Interviewer: One leucine stands out on this target's surface, because four separate residues of the binder rest against it. The target is an IRF tryptophan pentad repeat domain-containing protein from an annelid, and this may be one domain of it. The binder is a nanobody, numbered sequentially along its chain. Here are both sequences.

Target: MLLRPWLELHLETGDVPGLEWVDRSRSMFRILWKHRSKGNWTSLHGAVFVEWAKNTGRYSDNMDSRPNYAHLKTRLRCAINKAPDIEEVESLTNMRAYEPFKVYKFLPKPG

Starting binder: QVQLVESGGGLVQPGRSLRLSCAASGYDIRHFDMAWYRQAPGKQRELVASITRRGDTNYADSVKGRFTISRDNGKNTVYLQMNSLKPEDTAVYYCNVKGAKYWGQGTQVTVSS

Backbone model:
């Protein structure tokens, strides 16, 4: 599944921890962005990166090794950065929070 | 467009009260921790009060017992009730999401006899 449809699906179903809408018009969303080395890190903080990796065939639950969360996080970051219809909302992003997160918005589709 | 508009500042005598308001548009504050900051001339901006998504509050020692932060998620608005104002409370007051990098104009509070 391509990135924007994948994000929209999981934002609508609410089935990925750390991925949620932050506006009533459902155009702006938040992703938890906690580094694995931080205190109080749990696998829930990596859920969005793992689920994206599963969608692209880069990870499966049957693997014998632990996920490389830093690598999976980088893969999602790169995918978002390449998406012409997704922008970061820097005024709402907070990487210094107890639960660090990034905020993004979907741009309007061409009419 | 994401915007926060502070209001309610003014010139008041020591011991009086003011209520500051912060109206947000373009996003829903329900999903964010919110805060009030202040900056006096020649000083660094400091955290005054914060309120979490769940309603838990925190205050700078200099304002404890005098200031109350609150939120009304239905009105998308954050408030700062400032009682027993002192000259040292004179500053520009800013509202924002906690940890924000970008700042608006704020609202001036001047406490002078």
């Amino acid at each position: 599944m391509l990135l924007r449809p994948w994000l929209e699906l999981h934002l609508e179903t609410g089935d990925v921890p750390g991925l949620e809408w932050v506006d009533r018009s459902r155009s702006m969303f938040r992703i938890l962005w906690k580094h694995r080395s931080k205190g109080n890190w749990t696998s829930l903080h990596g859920a969005v990166f793992v689920e994206w990796a599963k969608n692209t065939g880069r990870y499966s639950d049957n693997m014998d090794s632990r996920p490389n969360y830093a690598h999976l996080k980088t893969r999602l970051r790169c995918a978002i950065n390449k998406a012409p219809d997704i922008e970061e909302v820097e005024s709402l992003t907070n990487m210094r929070a107890y639960e660090p997160f990034k905020v993004y918005k979907f741009l309007p589709k061409p009419g | 467009q994401v915007q926060l508009v502070e209001s309610g500042g003014g010139l008041v005598q020591p011991g009086r009260s003011l209520r500051l308001s912060c109206a947000a548009s373009g996003y829903d504050i329900r999903h964010f921790d919110m805060a009030w900051y202040r900056q006096a001339p020649g000083k660094q901006r400091e955290l005054v009060a914060s309120i979490t998504r769940r309603g838990d509050t925190n205050y700078a020692d200099s304002v404890k017992g005098r200031f109350t932060i609150s939120r009304d998620n239905g009105k998308n608005t954050v408030y700062l009730q400032m009682n027993s104002l002192k000259p040292e409370d004179t500053a520009v007051y800013y509202c924002n999401v906690k940890g924000a990098k970008y700042w608006g104009q704020g609202t001036q509070v001047t406490v002078s006899s």

Interviewer: Which leucine is it, and what surrounds it?

Designer: It is the target's L92. The binder's V2, Y27, F32 and V97 all pack against it, and F32 also reaches the target's V22, F101 and V103. Around that greasy center lie charges: the target's E20, E90, R24 and R30. The binder's D28 pairs with R24 and its R53 with E20, while its own R30 sits uncomfortably near R24, positive beside positive. Everything we say here about structure or binding comes from computer prediction, not from measurement, so whether any of these designs really binds is unknown.

Interviewer: The first step makes two mutations. Y27->L replaces the CDR1 tyrosine on L92, and R53->Y replaces the CDR2 arginine paired with E20. Would the pair disrupt binding to the target?

Designer: Yes, binding is predicted to be disrupted, so the starting design stays the best design so far. Neither new residue settles into a reliable modelled position. Tyrosine carries no charge to answer E20, which may be part of the problem, but the two mutations can't be separated.

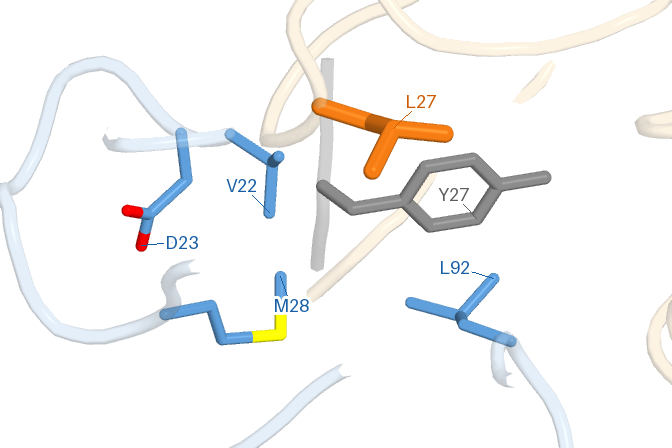
Y27->L beside the target's V22, D23, M28 and L92, with the old side chain in gray, the new one in orange and the target in blue. Throughout, dashed lines are the polar contacts of just the one model drawn; only those that persist from model to model count as bonds in the text.

Interviewer: Next come F32->N, at the CDR1 phenylalanine packed on V22, L92, F101 and V103, and G99->A, at a CDR3 glycine that only grazes N94. Tell me if they compromise binding.

Designer: Yes, the model expects weaker binding, and the step is dropped. The variant has no dependable pose. Asparagine is polar and probably suits that hydrophobic patch poorly, though G99->A changes at the same time.

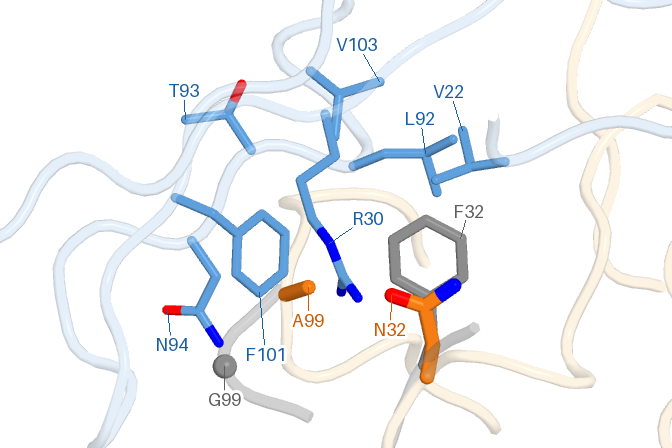
F32->N and G99->A, laid onto the earlier design's pose, near the target's V22, L92, N94, F101 and V103.

Interviewer: Now three mutations: H31->Y, K98->M and G99->D. H31, in CDR1, packs on V22 and its backbone hydrogen-bonds to the target's R30. K98, in CDR3, uses its backbone to reach N94, and G99 is still only grazing N94. Harmful or helpful?

Designer: Helpful, by the prediction, and all three carry forward. Y31 and M98 keep the contacts of the residues they replace. The visible gain is at D99, which now hydrogen-bonds to N94 and packs against it. A polar side chain where there was none may help, but the step doesn't isolate it.

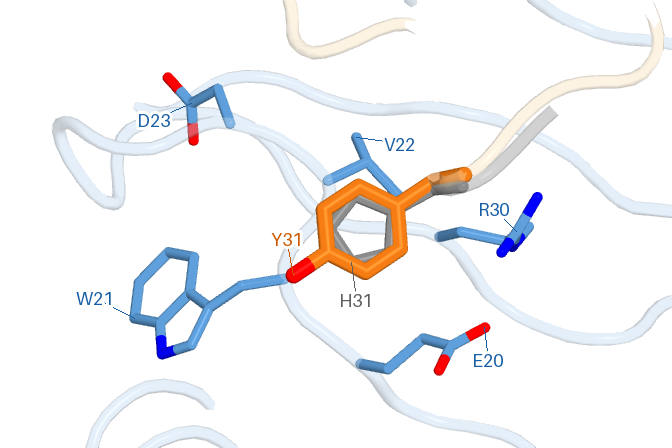
H31->Y near the target's V22, D23 and R30.

Interviewer: From that new best design so far, the next step takes Y27->H, on L92; K101->R, a CDR3 lysine lightly touching E90 and T93; and Y102->A, a CDR3 tyrosine that hydrogen-bonds to E90 and packs on E90 and S91. What do they do to binding?

Designer: They weaken it, according to the model, so none is kept. No trustworthy pose emerges. Alanine is too small to replace the tyrosine's contacts, a plausible part of the loss, but three mutations share the blame.

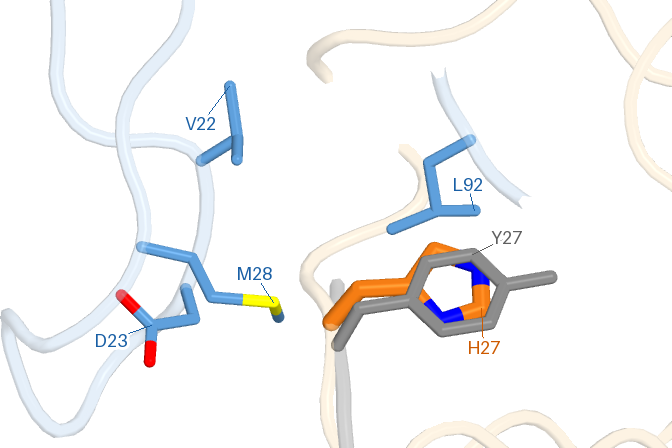
Y27->H near the target's V22, D23, M28 and L92.

Interviewer: Imagine a version that differs from the best design so far only by G26->R and D99->H. G26, in CDR1, skims D23 and M28, while D99 holds N94. How would its affinity compare?

Designer: Much lower, as predicted, and the design stays as it was. Neither replacement finds a reliable place. Arginine puts a long, charged side chain where glycine had none, which may be hard to accommodate; how much D99->H adds is unclear.

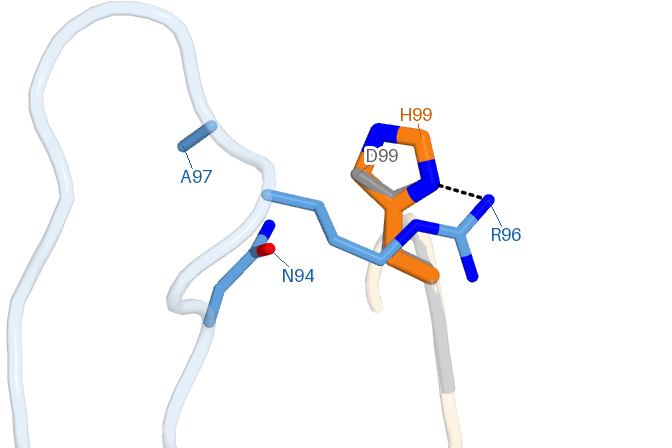
D99->H near the target's N94, R96 and A97.

Interviewer: Then a single mutation, Y31->H, which puts histidine back where the tyrosine packs on V22 and its backbone bonds to the target's R30. Should I expect it to leave binding intact, or change it?

Designer: Change it, for the better, in the prediction, so H31 returns to the best design so far. It keeps both contacts at that position, yet the neighboring D28 loses its salt bridge with R24. The contacts don't explain the gain.

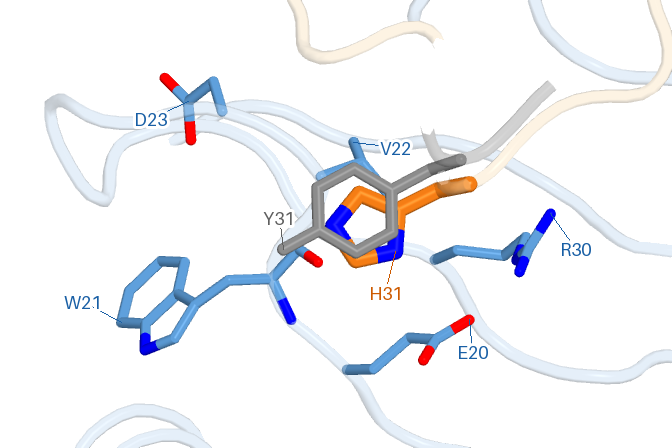
Y31->H near the target's V22, D23 and R30.

Interviewer: The following step changes three residues that all touch L92: Y27->W, F32->D and, in CDR3, V97->M. F32 also covers V22, F101 and V103. Would that disrupt binding?

Designer: Yes, severely, the model says, and all three are discarded. None of the new side chains is placed with confidence. A negative charge at 32, facing a hydrophobic patch, is a likely contributor, though not one this step can single out.

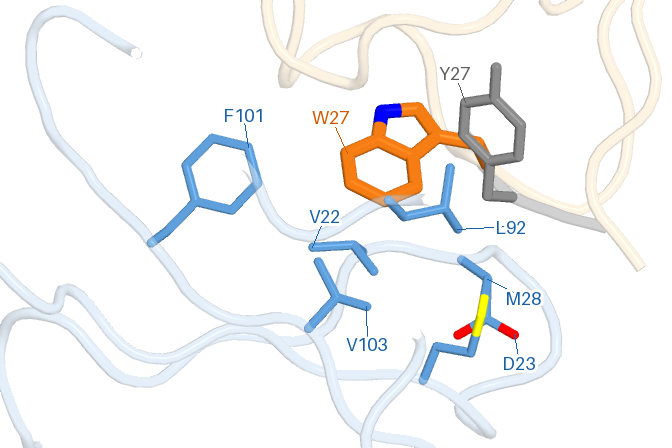
Y27->W near the target's V22, D23, M28 and L92.

Interviewer: Now D28->E and Y102->F. D28 has only its backbone bond to V22 left, and Y102 hydrogen-bonds to E90 while packing on E90 and S91. Tell me if this compromises binding.

Designer: It doesn't; predicted binding improves, and both mutations carry forward. E28 keeps the backbone bond, packs on D23 and R24, and forms a salt bridge with R24. F102 gives up the hydrogen bond but keeps its packing. The regained charge pair may account for some of the gain, though the two mutations arrive together.

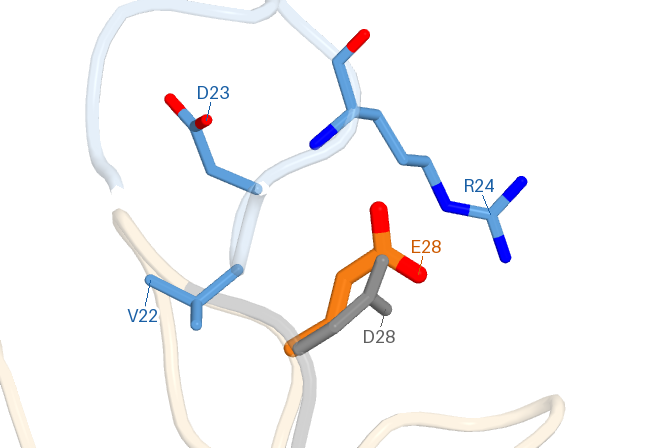
D28->E near the target's V22, D23 and R24.

Interviewer: A single mutation again: F32->W, on V22, L92, F101 and V103. Is one aromatic for another harmful or helpful?

Designer: Harmful, and by a wide margin, in the prediction. F32 stays. The tryptophan has no dependable pose. This time nothing else changes, so the loss belongs to position 32. Tryptophan is aromatic too, but larger, and probably fits less well.

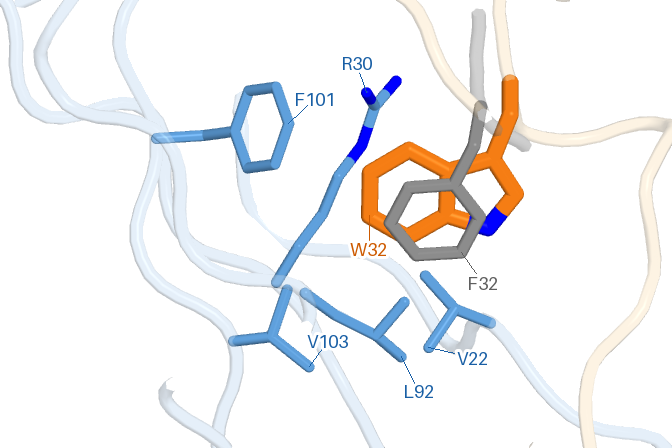
F32->W near the target's V22, L92, F101 and V103.

Interviewer: What do Y27->R, F32->V and V97->F do to binding? Those are the same three neighbors of L92, with F32 also on V22, F101 and V103.

Designer: They weaken it greatly, as modelled, so the best design so far is unchanged. Again no reliable pose appears. Valine is hydrophobic but smaller than phenylalanine, so it may cover less of the patch; the other two mutations could matter just as much.

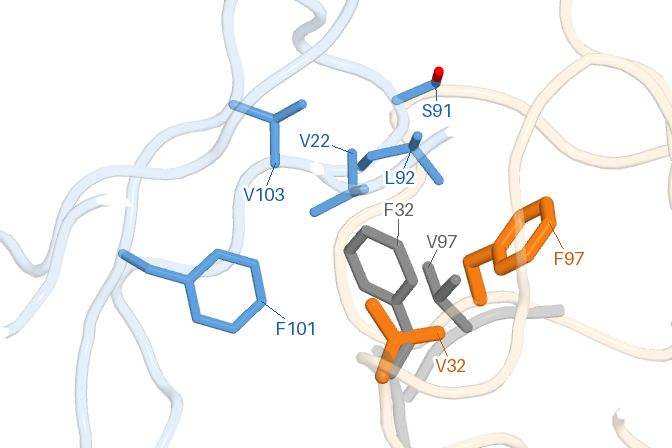
F32->V and V97->F, laid onto the earlier design's pose, near the target's V22, S91, L92, F101 and V103.

Interviewer: Imagine the best design so far with only Y27->L and D99->Y. Y27 packs on L92, and D99 bonds to N94 and packs on it. How would its affinity compare?

Designer: Far lower, by the prediction, and neither is kept. Here the pose can be read. L27 still touches L92, and Y99 packs on N94 and R96 without the hydrogen bond. K101 and F102 gain contacts with S91 and L92. But V2 lets go of L92, and F32 loses both L92 and V103. That eroded hydrophobic center is a likely reason.

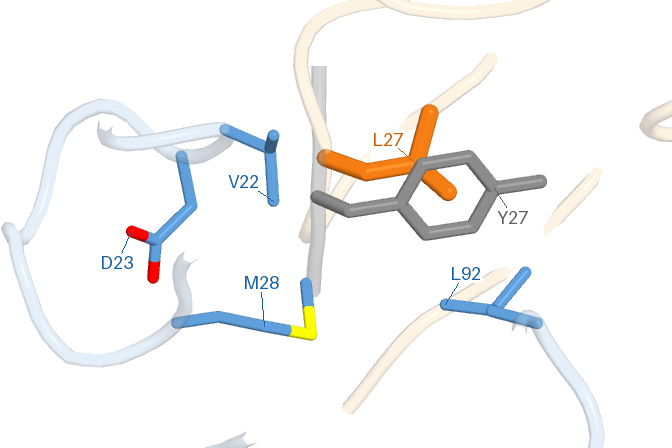
Y27->L near the target's V22, D23, M28 and L92.

Interviewer: Next, G26->S, at the glycine skimming D23 and M28, and F102->N, at the phenylalanine on E90 and S91. Should I expect binding to stay intact, or change?

Designer: Change, for the worse, the model suggests, so both are dropped. S26 touches the target as lightly as the glycine did. N102 keeps S91 but loses E90. Asparagine is smaller and not aromatic, which may explain the thinner packing, though G26->S isn't ruled out.

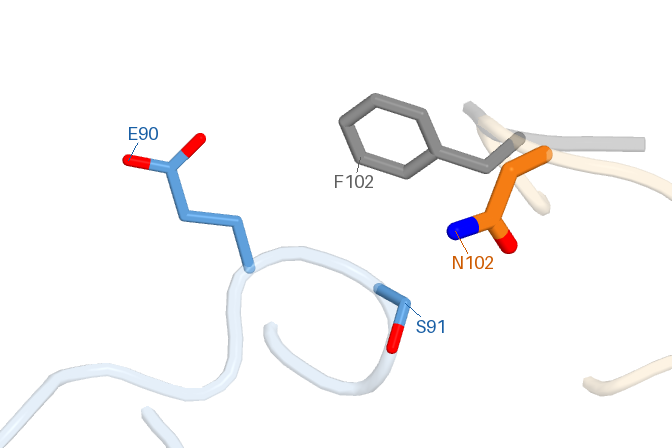
F102->N near the target's E90 and S91.

Interviewer: Would Y27->D, on L92, together with D99->S, on N94, disrupt binding?

Designer: Yes, heavily, in the prediction, and the design stays put. Neither residue is placed reliably. An acidic side chain against a leucine is a poor chemical match and may contribute, but D99 changes too.

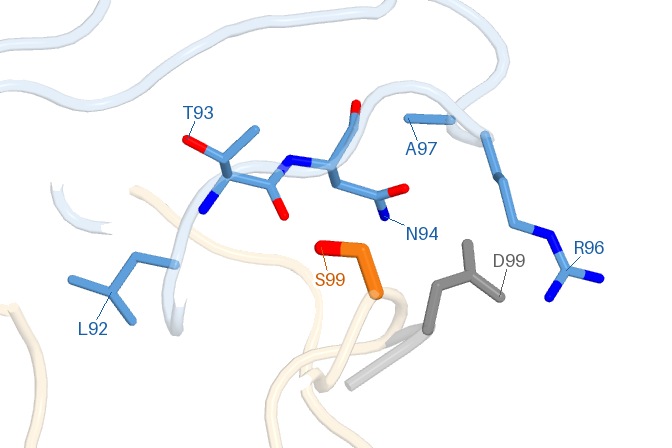
D99->S, laid onto the earlier design's pose, near the target's L92, T93, N94, R96 and A97.

Interviewer: Here is a gentler-looking pair: Y27->F, still aromatic against L92, and D99->T, still polar beside N94. Tell me if it compromises binding.

Designer: Yes, badly, as predicted, so Y27 and D99 remain. F27 does pack on L92. T99's side chain bonds to the backbone of S91 and packs on L92 and N94, but the hydrogen bond to N94 is gone, and F102 loses E90. Those contacts don't fully explain so large a drop.

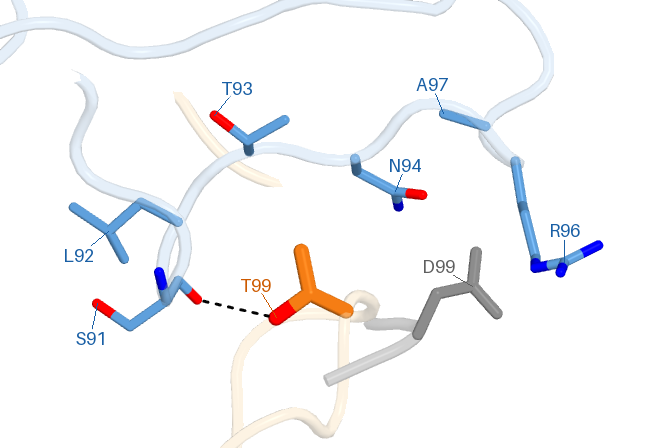
D99->T near the target's S91, L92, N94 and R96.

Interviewer: K101->N, alone, at the CDR3 lysine that lightly touches E90 and T93. Harmful or helpful?

Designer: Harmful, and strongly so, by the model's account. The lysine stays. N101 merely grazes R96, while D99 gains packing on R96. So little contact changes that the size of the loss is largely unexplained; losing a positive charge near the acidic E90 may be part of it.

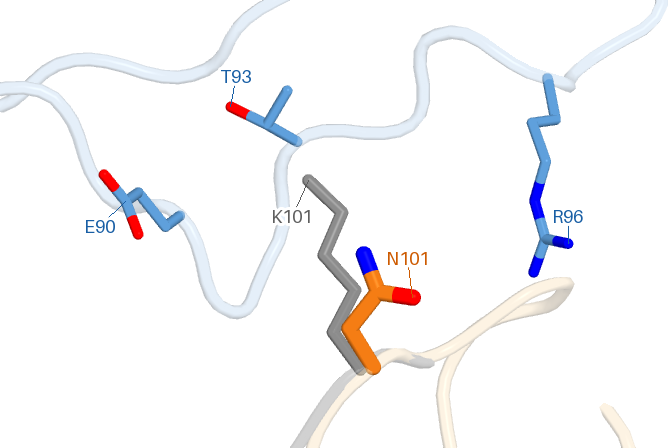
K101->N near the target's E90, T93 and R96.

Interviewer: Another single mutation, R53->H. The arginine pairs with E20, though it also sits near the target's R30, a like charge. What does the change do to binding?

Designer: It weakens it, in the prediction, so R53 stays. H53 makes no steady contact with the target, and V97 drops its packing on L92. Histidine is mostly uncharged at neutral pH, so losing the charge pair with E20 is the likely reason.

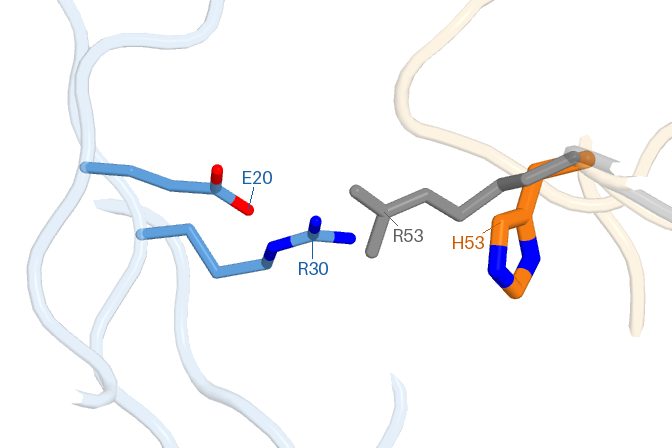
R53->H near the target's E20 and R30.

Interviewer: Imagine the best design so far with only H31->N and D99->G. H31 packs on V22 and bonds through its backbone to the target's R30, and D99 holds N94. How does the affinity compare?

Designer: Much lower, as computed, and both are rejected. No confident placement comes out. Glycine has no side chain to hold N94, which may explain part of the loss, with H31->N as a second suspect.

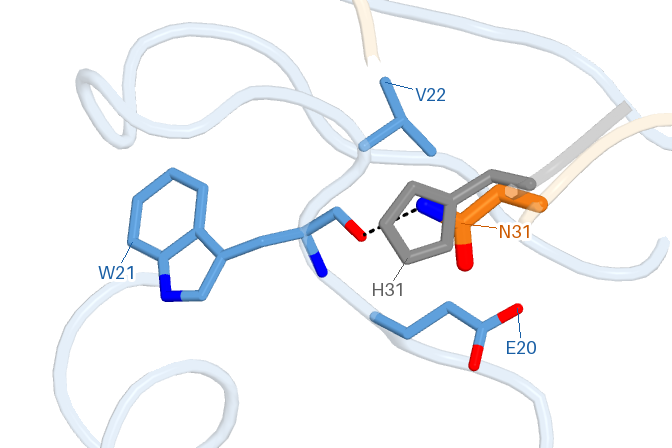
H31->N near the target's E20, W21 and V22.

Interviewer: Now R30->E and H31->Y. The binder's R30 is the one crowding the target's R24, and H31 has the contacts we just described. Should I expect binding to stay intact, or change?

Designer: Change, for the better, the model predicts, and both carry forward. E30 forms a salt bridge with R24. Y31 keeps its earlier contacts and adds D23, and D99 now packs on R96. E28 loses its backbone bond to V22. Swapping a like charge for an opposite one probably helps, though Y31 arrives in the same step.

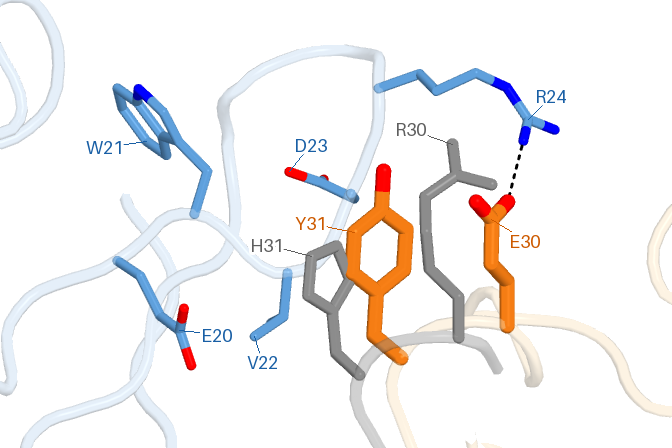
R30->E and H31->Y near the target's V22, D23 and R24.

Interviewer: Next, F32->L, on V22, L92, F101 and V103; D99->G, on N94 and R96; and A100->I, at a CDR3 alanine brushing R96. Would they disrupt binding?

Designer: Yes, by a large margin, in the prediction, and all three are turned down. None has a dependable pose. Leucine is hydrophobic but not aromatic, and may fill the patch less well. The other two changes cloud that reading.

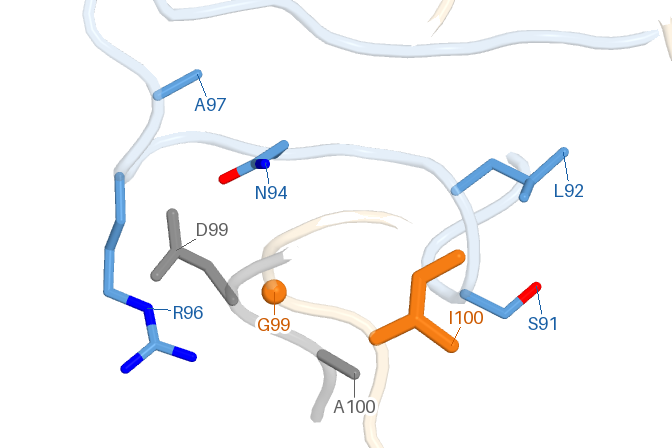
D99->G and A100->I near the target's S91, L92, N94, R96 and A97.

Interviewer: So where does the design end up?

Designer: With the version that gained E30 and Y31, the best overall. It is predicted to bind far better than the start, and its modelled interface is confident. It differs by D28->E, R30->E, H31->Y, K98->M, G99->D and Y102->F.

Final binder: QVQLVESGGGLVQPGRSLRLSCAASGYEIEYFDMAWYRQAPGKQRELVASITRRGDTNYADSVKGRFTISRDNGKNTVYLQMNSLKPEDTAVYYCNVMDAKFWGQGTQVTVSS

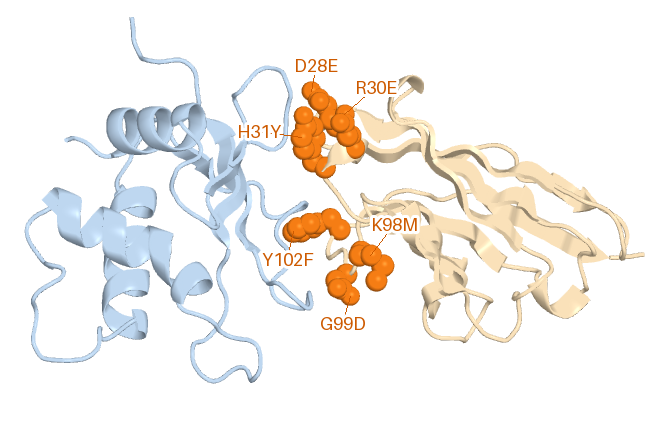
The whole final complex, with the target in pale blue, the binder in pale orange and the side chains that differ from the start as orange spheres.

Interviewer: What, then, does this target want from a binder?

Designer: First, a hydrophobic center on L92. The predictions favor phenylalanine at 32: tryptophan alone is far worse, and asparagine, aspartate, valine and leucine all lose in combinations. They also favor keeping Y27 and V97, though neither is ever tested alone.

Second, charges that answer the target's. Arginine at 53 suits E20, as the histidine swap shows by itself. Acidic residues at 28 and 30 suit R24, although each arrives with a partner mutation. A positive charge facing R24 looks worth avoiding.

Third, a CDR3 that holds the stretch from E90 to R96. Aspartate at 99 is favored for N94, since every step that replaces it falls far, but always with another mutation. K101 should stay; in the final model its side chain bonds to the backbone of E90. An aromatic at 102 fits E90 and S91, while alanine and asparagine appear in losing combinations. Position 98 reaches N94 through its backbone, so its side chain may matter less.

Interviewer: And position 31?

Designer: It depends on the surroundings. Histidine beats tyrosine in a direct swap while R30 is present, yet tyrosine returns in the winning pair with E30. Either can work in the predictions. Asparagine appears only in a losing pair, so it remains a doubt rather than a rule.